# Mutating a minibinder against an Ogataea Rad51-like protein

The starting design was a helical minibinder of 86 residues, modelled with its second helix lying against a largely helical surface of its target. That target was a DNA recombination and repair protein Rad51-like C-terminal domain-containing protein from Ogataea, possibly represented here by a single domain.

Target sequence: MGTTLLSLLEPKQPRRTRIESVDAVVDFTPGKLYDIACVPGTTAQWDILFGLLDHNTQSAVISAHSHIPWQNFNGDRNNVDLYRVDTLTRLIFLVQNLDFRQYKLVIIDDFHSLYQFALTNLRDKRRGEKQHYKRDANGHRKEQQSPTRKLQLVIQNLLLFLSNECQKHDVIVITTGKMVNMSQRFFSKSQPASSQEEEEDTSVLQQIMVPILPLNGPWSGQYAKRLVLYRDWVKNGSQAGLDKSLTIVDYIQLMEKGQMRVCPQFLCITSGNGERTFQSGWWGYNLK

Starting binder sequence: MARFMTSEEYRAIEDRLMSMIRAKARGDGSVTEESLLEQMIELYDALLFMEDPDDPNAELREALDVLAQLDPSLKPVADDLKKYLR

The predicted pose of the binder on its target:
Amino acid sequence: MGTTLLSLLEPKQPRRTRIESVDAVVDFTPGKLYDIACVPGTTAQWDILFGLLDHNTQSAVISAHSHIPWQNFNGDRNNVDLYRVDTLTRLIFLVQNLDFRQYKLVIIDDFHSLYQFALTNLRDKRRGEKQHYKRDANGHRKEQQSPTRKLQLVIQNLLLFLSNECQKHDVIVITTGKMVNMSQRFFSKSQPASSQEEEEDTSVLQQIMVPILPLNGPWSGQYAKRLVLYRDWVKNGSQAGLDKSLTIVDYIQLMEKGQMRVCPQFLCITSGNGERTFQSGWWGYNLK
Amino acid sequence: MARFMTSEEYRAIEDRLMSMIRAKARGDGSVTEESLLEQMIELYDALLFMEDPDDPNAELREALDVLAQLDPSLKPVADDLKKYLR
């Protein structure tokens, strides 16, 4: 049976996670590619993914080394084909040869760690071969493709392939991964013209959490949305994070009164036309 | 493999796979289907990281087809390996 022009114009029904705050923001739509990055120490991504898997359709889960908390899955495990891969190359080999027609959902779990492992291996190999700049016949420095550029091309080609397979077969594909700490130098606010010139450089080195798979990679256009998951303190009835004016004693007192708790929160990032938009929410216990 | 592999290193990986295919076809029990698949994936890795991005599946499929044409006694082993390729 072929695809008609009319069927291409029909709206595709998003798949529900059954997490109201997530479903209000993210329309996990057949034919689209998504990414979910989590801070370490949580399995909150599986609240979303198990909701997506708990449909009466066949799914594939391709996982590297992470523990999958299957005890929390309420769906039918017979609808889930589980694959294990331990390298980026084995992942690429598998998906290039996978029959996507049989699936409505494909999850590539722990994808960011396969990228990170590949990057580390390429850097270690280059470091062991000693860093030399080659020169042409005129003594000019010859340009060489860095391990990072080559790996970025490999990842870009993989995600393009996945995006095309998504669209071709009306499959939802989701990659997952982890956040890492990165040191980022932030410059202070503009100083008034009367500021003392003797003041030190006001830049501040801060730790920020970013996905292992960079948001600014050449693959950014392939993802319909990327989610960043974290846990934070939530006051009852609040959408906002912690109040920085509170002391540690204040937090302890609020927690002891049951007025604050730690909940999964998400930031949904939509990229398009050189712009990013952000939407957020949270789930868990809510003492409304 | 482009920047991280010489032509000699690539040929060595390819030659090892071809040697294993011939050994398997002769009935050498030391060469299993799993060991052949692992060696084919090593060649796939080399093709994947070549300077020009090619389709490693198509390259491997074509190489196995050529091998079977040049030596028909290898065709059963080549066909077994092609089952892992789209």
């Amino acid at each position: 049976m072929g695809t008609t022009l009319l069927s291409l114009l029909e709206p595709k029904q998003p798949r529900r996670t059954r997490i109201e705050s997530v479903d209000a923001v993210v329309d996990f739509t057949p034919g689209k590619l998504y990414d979910i990055a989590c801070v370490p120490g949580t399995t909150a991504q599986w609240d979303i993914l198990f909701g997506l898997l708990d449909h009466n359709t066949q799914s594939a889960v391709i996982s590297a080394h992470s523990h999958i908390p299957w005890q929390n899955f309420n769906g039918d495990r017979n609808n889930v084909d589980l694959y294990r891969v331990d390298t980026l190359t084995r992942l690429i080999f598998l998906v290039q040869n996978l029959d996507f027609r049989q699936y409505k959902l494909v999850i590539i779990d722990d994808f960011h760690s396969l990228y990170q492992f590949a990057l580390t291996n390429l850097r270690d190999k280059r470091r062991g071969e000693k860093q030399h700049y080659k020169r042409d016949a005129n003594g000019h420095r010859k340009e060489q493709q860095s391990p990072t550029r080559k790996l970025q091309l490999v990842i870009q080609n993989l995600l393009l392939f996945l995006s095309n397979e998504c669209q071709k077969h009306d499959v939802i594909v989701i990659t997952t991964g982890k956040m890492v700490n990165m040191s980022q130098r932030f410059f202070s606010k503009s100083q008034p013209a009367s500021s003392q010139e003797e003041e030190e450089d006001t830049s501040v080195l801060q730790q920020i959490m970013v996905p292992i798979l960079p948001l600014n990679g050449p693959w950014s256009g392939q993802y319909a949305k990327r989610l960043v998951l974290y846990r934070d303190w939530v006051k009852n009835g609040s959408q906002a994070g912690l109040d920085k004016s509170l002391t540690i004693v204040d937090y302890i007192q609020l927690m002891e009164k049951g007025q604050m708790r730690v909940c999964p929160q998400f930031l949904c990032i939509t990229s398009g036309n050189g712009e990013r938009t952000f939407q957020s929410g949270w789930w868990g216990y809510n003492l409304k | 493999m482009a920047r991280f592999m010489t032509s000699e290193e690539y040929r060595a990986i390819e030659d090892r796979l071809m040697s294993m295919i011939r050994a398997k076809a002769r009935g050498d029990g030391s060469v299993t289907e799993e060991s052949l698949l692992e060696q084919m994936i090593e060649l796939y890795d080399a093709l994947l990281f070549m300077e020009d991005p090619d389709d490693p599946n198509a390259e491997l499929r074509e190489a196995l087809d050529v091998l079977a044409q040049l030596d028909p006694s290898l065709k059963p082993v080549a066909d077994d390996l092609k089952k892992y390729l789209r």

All structures were computed, and whether a mutation strengthened, weakened or preserved binding was likewise calculated rather than measured.

Along binder helix 2, Leu37, Met40, Ile41 and Tyr44 gathered around the target's Phe93, while binder Leu48 and Phe49 reached the target's Val154. Binder Glu38 formed a salt bridge with target Arg90, and binder Asp45 hydrogen-bonded to target Thr89. The binder's loops, third helix and C-terminal end added contacts around this core.

Each round mutated the baseline, meaning the best binder so far.

## Round 1: F49I

Phe49, at the end of binder helix 2, rested on the target's Val154. The predicted outcome of F49I was a loss of binding. The variant could not be placed reliably on the target. Isoleucine is hydrophobic too, but shorter and branched near the backbone, so the position probably needed the ring's reach or shape.

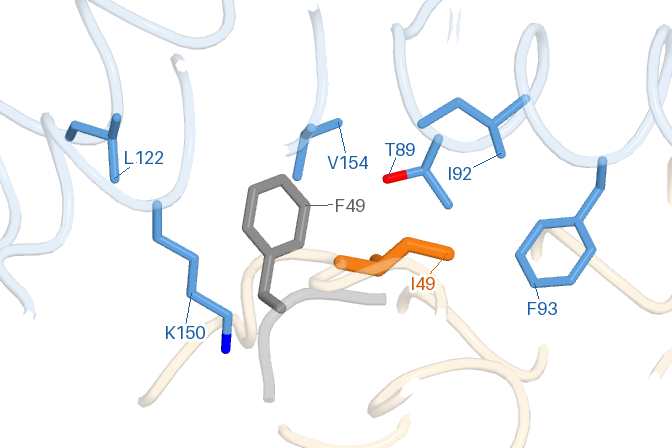
F49I near target Thr89, Leu122 and Val154, with the old side chain in gray, the new one in orange and target residues in blue. These views use one predicted model apiece and draw its polar contacts as dashes; the text counts only contacts that most of the models share.

## Round 2: R3W and L48A

Arg3, in the binder's opening loop, grazed target Arg126, while binder Leu48 sat against target Thr89, Ile92 and Val154. The variant was predicted to be a worse binder than the baseline. No dependable pose emerged. Trimming leucine to alanine plausibly removed useful hydrophobic surface, although the bulky tryptophan may also have contributed.

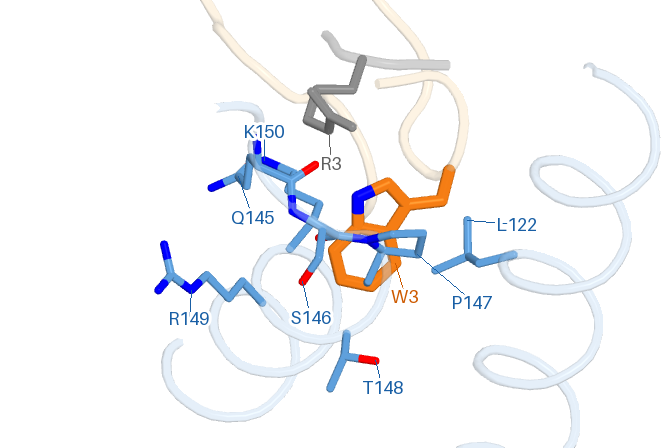
R3W laid onto the earlier design's pose, near target Leu122, Pro147 and Lys150.

## Round 3: Y44F and N57E

Binder Tyr44 lay against target Ile92 and Phe93, and Asn57 in binder helix 3 hydrogen-bonded to target Asn97. The computed outcome for engagement of the target was a loss. The binding geometry was left uncertain. One mutation removed a hydroxyl and the other introduced a charge, and this round could not separate their effects.

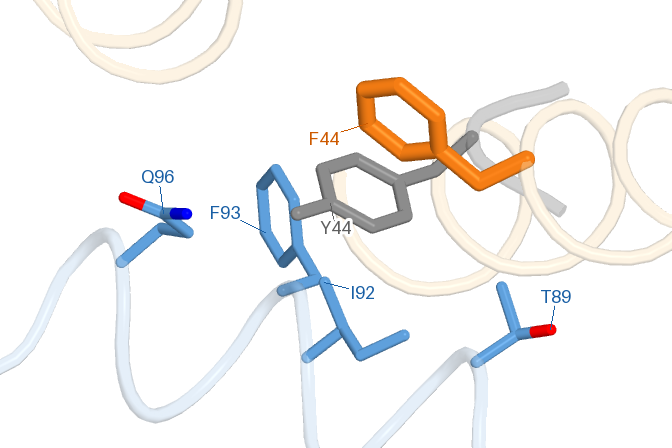
Y44F beside target Thr89, Ile92, Phe93 and Gln96.

## Round 4: Y44Q and L48K

Binder Tyr44 and Leu48, a helical turn apart, both touched the target's Ile92 and its neighbors. Mutating them together led to a predicted loss of binding. The model found no convincing placement. A polar amide and a charged amine are costly to take out of water, so either could have suited this nonpolar patch poorly.

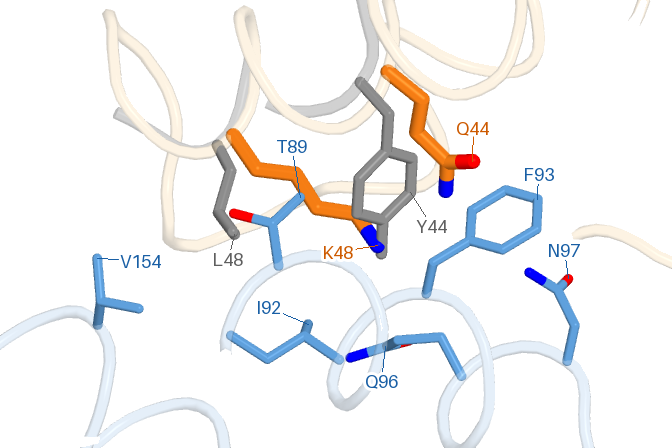
Y44Q and L48K laid onto the earlier pose, with target Ile92, Phe93 and Val154.

## Round 5: F4N and D45A

Binder loop residue Phe4 touched target Leu122 and Pro147 and made a backbone hydrogen bond to target Lys125. Binder Asp45 bonded to target Thr89. The variant was expected to bind less well than the baseline. Its pose was unresolved, and losing either the aromatic ring or the hydrogen-bonding carboxylate could have been responsible.

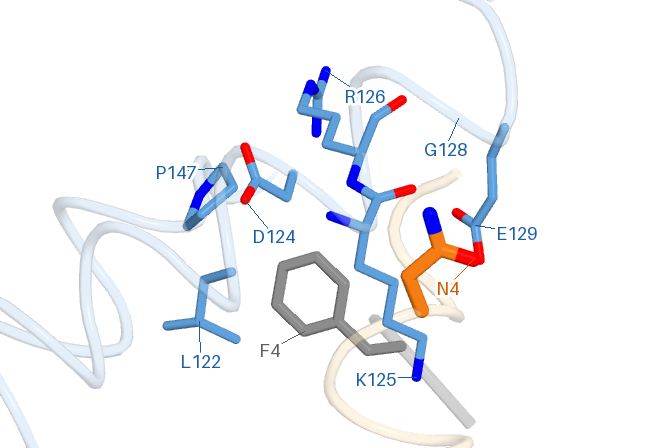
F4N laid onto the earlier pose, near target Leu122, Lys125 and Pro147.

## Round 6: Y10R and M50A

Tyr10 in binder helix 1 had no consistent target contact, and binder loop residue Met50 bonded through its backbone to target Lys150. The modelled outcome for target engagement was a loss, leaving the starting design as the baseline. No reliable complex was obtained. Alanine can make the same backbone bond, so the contacts did not explain this result.

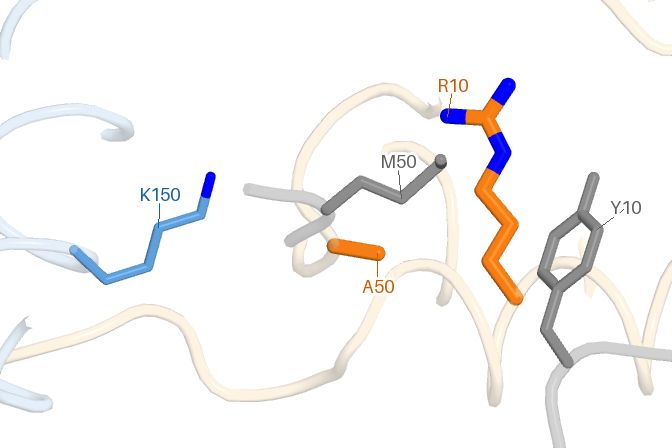
M50A and Y10R laid onto the earlier pose, with target Lys150.

## Round 7: P53V

Pro53, in the loop after binder helix 2, only brushed the target's Asn157. The outcome of P53V was a large predicted gain in binding, and the variant became the baseline.

Val53 made a backbone hydrogen bond to target Lys150. Proline restricts the backbone and lacks an amide hydrogen, so replacing it probably let the loop adopt a better bonding geometry. The gain came even though binder Arg3 now lay near the target's similarly charged Lys125.

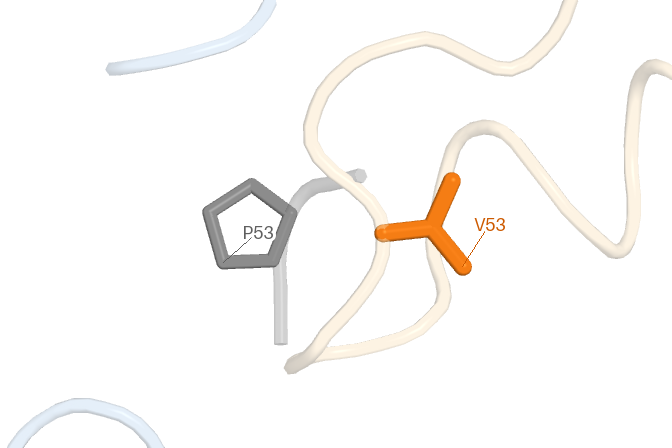
P53V with the old binder laid onto the new pose and no target residue close enough to draw.

## Round 8: I41E and N57Q

In the new baseline, binder Ile41 pressed against target Arg90 and Phe93, and binder Asn57 hydrogen-bonded to target Gln96. The variant was predicted to be a far worse binder. It had no trustworthy pose. A carboxylate against the target's Phe93 was a likely liability, even with an arginine nearby, but the longer amide at binder position 57 may have shared the blame.

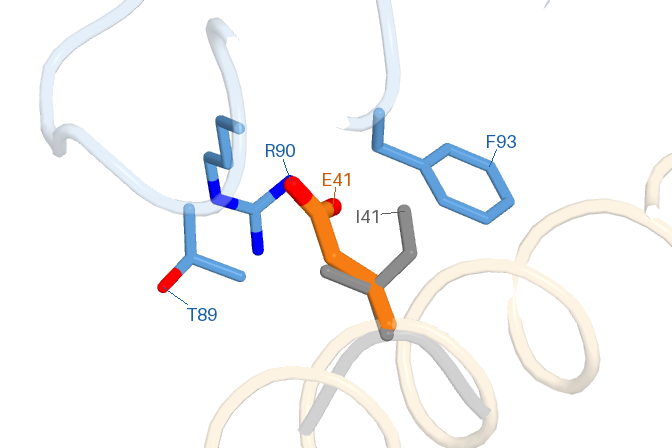
I41E laid onto the earlier pose, facing target Thr89, Arg90 and Phe93.

## Round 9: E38L and M50W

Binder Glu38 paired with target Arg90, and the backbone of binder Met50 bonded to target Lys150. The computed effect on engagement was a loss.

Leu38 and Trp50 only skimmed those partners. Binder Ile41 also lost its packing against target Arg90, as did binder Leu48 against target Ile92. The extra hydrophobic bulk apparently did not repay the missing polar interactions.

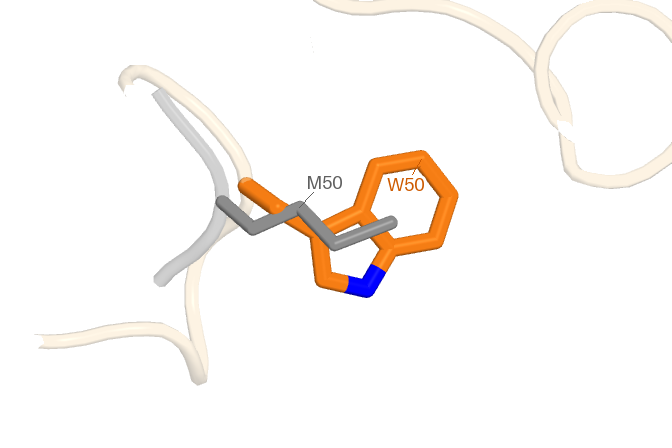
M50W, with no target residue near enough to be shown.

## Round 10: M40L and Y84S

Binder Met40 and Tyr84, the latter in helix 4, both leaned on target Phe93, and the tyrosine's backbone bonded to target Asn97. The predicted outcome of the pair was a loss of binding.

Ser84 kept both interactions, but Leu40 scarcely reached the target's ring. Packing also lapsed between binder Phe4 and target Leu122, and between binder Leu48 and target Ile92. Methionine's longer, flexible chain may have fitted better, though neither mutation was tested alone.

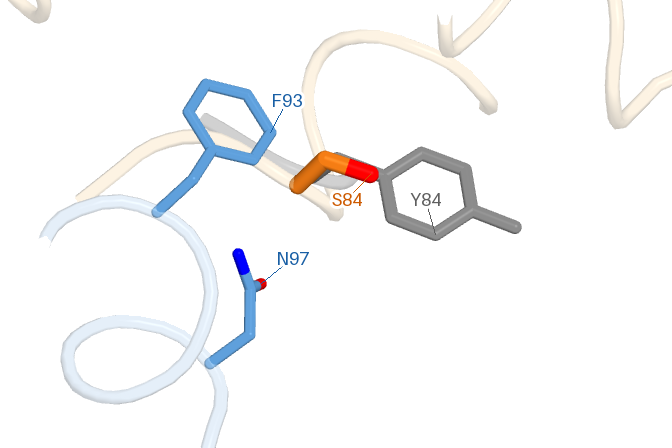
Y84S beside target Phe93 and Asn97.

## Round 11: Q39E and F49N

On binder helix 2, Gln39 had no lasting target contact, whereas Phe49 now lay against target Leu122 and Val154. The variant was modelled as a far worse binder than the baseline. It could not be positioned with confidence. Putting a small polar amide into a hydrophobic site seemed the likelier cause, although the added charge could not be excluded.

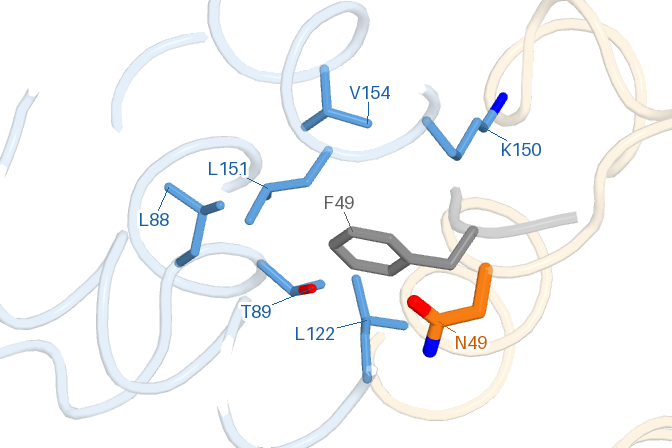
F49N laid onto the earlier pose, among target Leu88, Leu122, Leu151 and Val154.

## Round 12: R3D and Y44F

Binder Arg3 lay against target Lys125, bringing positive charges together. Binder Tyr44 touched target Thr89, Ile92 and Phe93 and hydrogen-bonded to target Gln96. The predicted outcome for engagement was an improvement, and both mutations joined P53V in the baseline.

The pose shifted, with Asp3 only grazing target His132 and Phe44 keeping the ring's packing without the hydrogen bond. Relief of charge repulsion may have helped, and the hydroxyl appeared dispensable, but neither mutation could be credited alone. Since Y44F had also appeared in round 3, suspicion for that loss moved toward N57E.

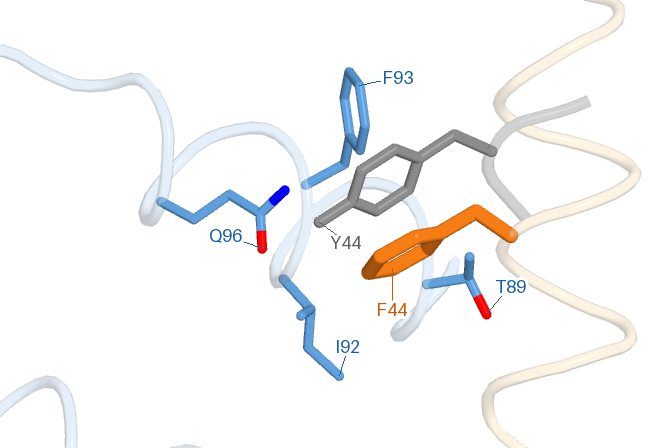
Y44F with target Thr89, Ile92, Phe93 and Gln96.

## Round 13: F49W and E51D

Binder Phe49 now contacted target Leu122, Leu151 and Val154. Binder loop residue Glu51 rested on target Gln145 and bonded to its backbone. The pair produced a predicted gain in binding, and both mutations were carried forward.

The pose shifted again. Trp49 kept the old ring's partners, reached target Leu88 and Ala118, and hydrogen-bonded to target Thr89. Asp51 formed a salt bridge with target Arg126, and binder Leu48 gained a backbone bond to target Lys150. The indole probably filled the hydrophobic site more fully while offering an NH donor, though the new ion pair may also have mattered.

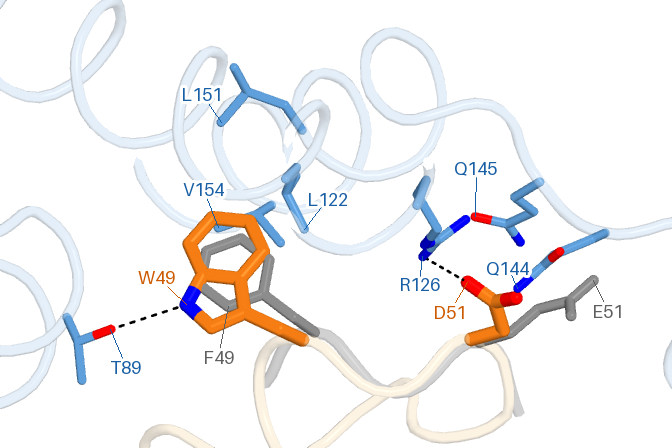
F49W and E51D with target Thr89, Leu122, Arg126, Gln145 and Val154.

## Round 14: W49M

Binder Trp49 occupied the pocket lined by target Leu88, Ala118, Leu122, Leu151 and Val154. The W49M variant was predicted to bind far less well than the baseline.

Met49 retained only the contact with target Leu122, and a new hydrogen bond from binder Asp51 to target Gln144 did not compensate. Like F49I, this single mutation suggested that hydrophobicity was insufficient without a broad aromatic side chain.

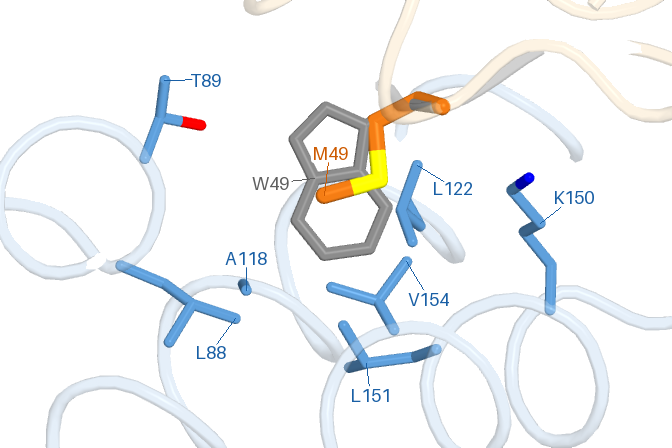
W49M among target Leu88, Thr89, Ala118, Leu122, Leu151 and Val154.

## Round 15: D45P

Asp45, within binder helix 2, both touched and hydrogen-bonded to target Thr89. The computed outcome of D45P for engagement was a large loss. No credible pose remained. Proline removed the carboxylate and probably also distorted the main binding helix, because it cannot donate a helical backbone hydrogen bond.

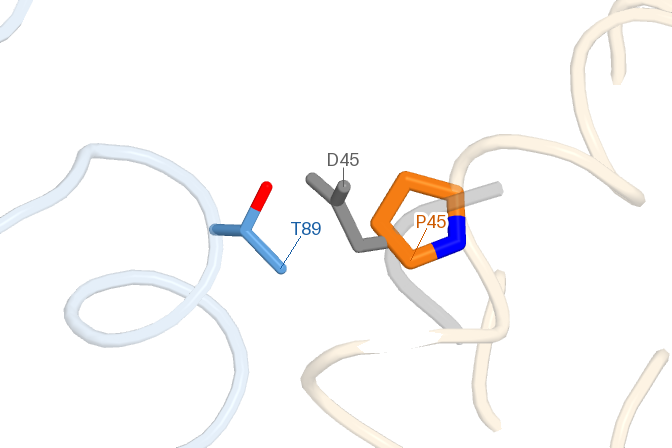
D45P laid onto the earlier pose, beside target Thr89.

## Round 16: R11E and N57Q

Arg11 in binder helix 1 made no persistent target contact, while binder Asn57 bonded to target Gln96. The expected outcome was a loss of binding.

Glu11 also lacked a steady partner, and Gln57 bonded to target Asn97 instead. The binder's tail gained contacts, including a salt bridge from Arg86 to target Glu165. However, binder Asp51, Val53 and Tyr84 lost their respective interactions with target Arg126, Lys150 and Phe93. The longer amide may have favored the tail at the loop's expense, though the charge reversal could also have contributed.

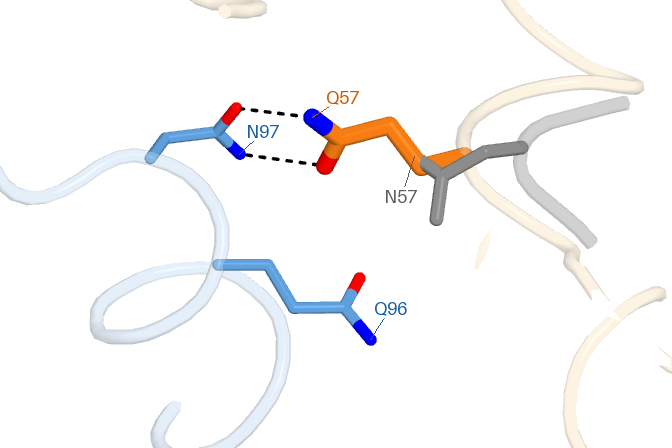
N57Q beside target Gln96 and Asn97.

## Round 17: N57E

Binder Asn57, hydrogen-bonded to target Gln96, was here mutated alone. The variant was predicted to be a far worse binder than the baseline.

Glu57 hardly touched target Gln96, and binder Tyr84 lost its backbone bond to that residue. The links from binder Asp51 to target Arg126 and from binder Val53 to target Lys150 disappeared again. A short, neutral amide probably helped seat the wider interface, consistent with the losses in rounds 3, 8 and 16.

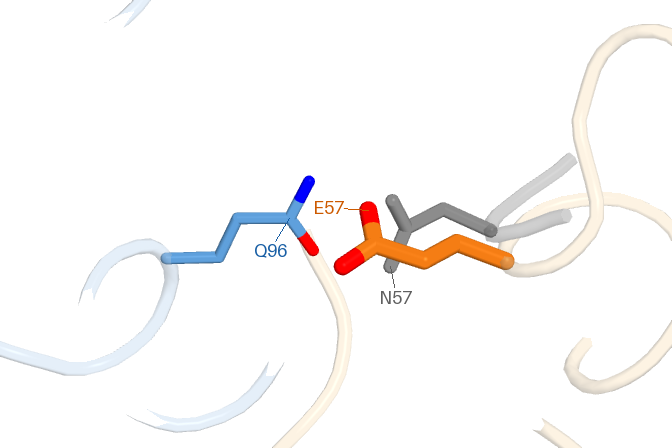
N57E beside target Gln96.

## The best design and what the target favored

The best design came from round 13 and carried R3D, Y44F, F49W, E51D and P53V. It was predicted to bind far better than the start, and its interface was modelled with confidence.

Final binder sequence: MADFMTSEEYRAIEDRLMSMIRAKARGDGSVTEESLLEQMIELFDALLWMDDVDDPNAELREALDVLAQLDPSLKPVADDLKKYLR

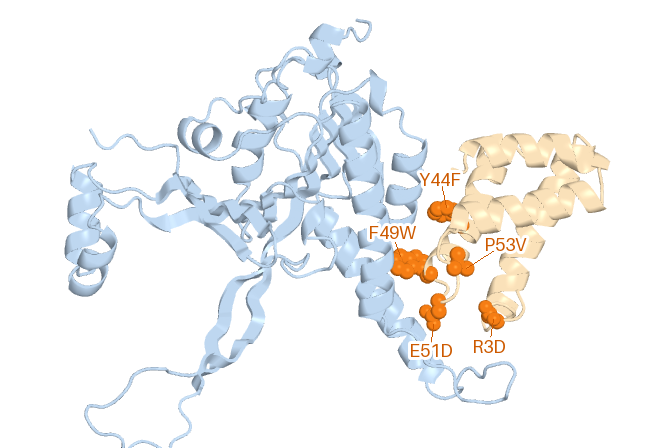
The whole final complex, with the target in pale blue, the binder in pale orange and side chains that differ from the start as orange spheres.

The predictions favored an intact binder helix 2 with a hydrophobic face. Its Leu37, Met40, Ile41 and Phe44 surrounded target Phe93, and its Leu48 covered target Thr89, Ile92 and Val154. Binder position 49 did best with a large aromatic residue, with tryptophan reaching across the pocket around target Leu122.

Around that core, the favored design used well-matched polar groups. Acidic binder residues at 38 and 51 met target Arg90 and Arg126, binder Asp45 met target Thr89, and the short amide of binder Asn57 met target Gln96. The backbone of binder residues 48, 50 and 53 held target Lys150, with valine preferred to proline at 53.

The predictions argued against smaller side chains at binder position 49, proline at 45 and glutamate at 57. Less directly, because the evidence came from paired mutations, they also discouraged lengthening Asn57 to glutamine, giving up the Glu38 salt bridge, and placing small, polar or charged residues on the binder's hydrophobic face.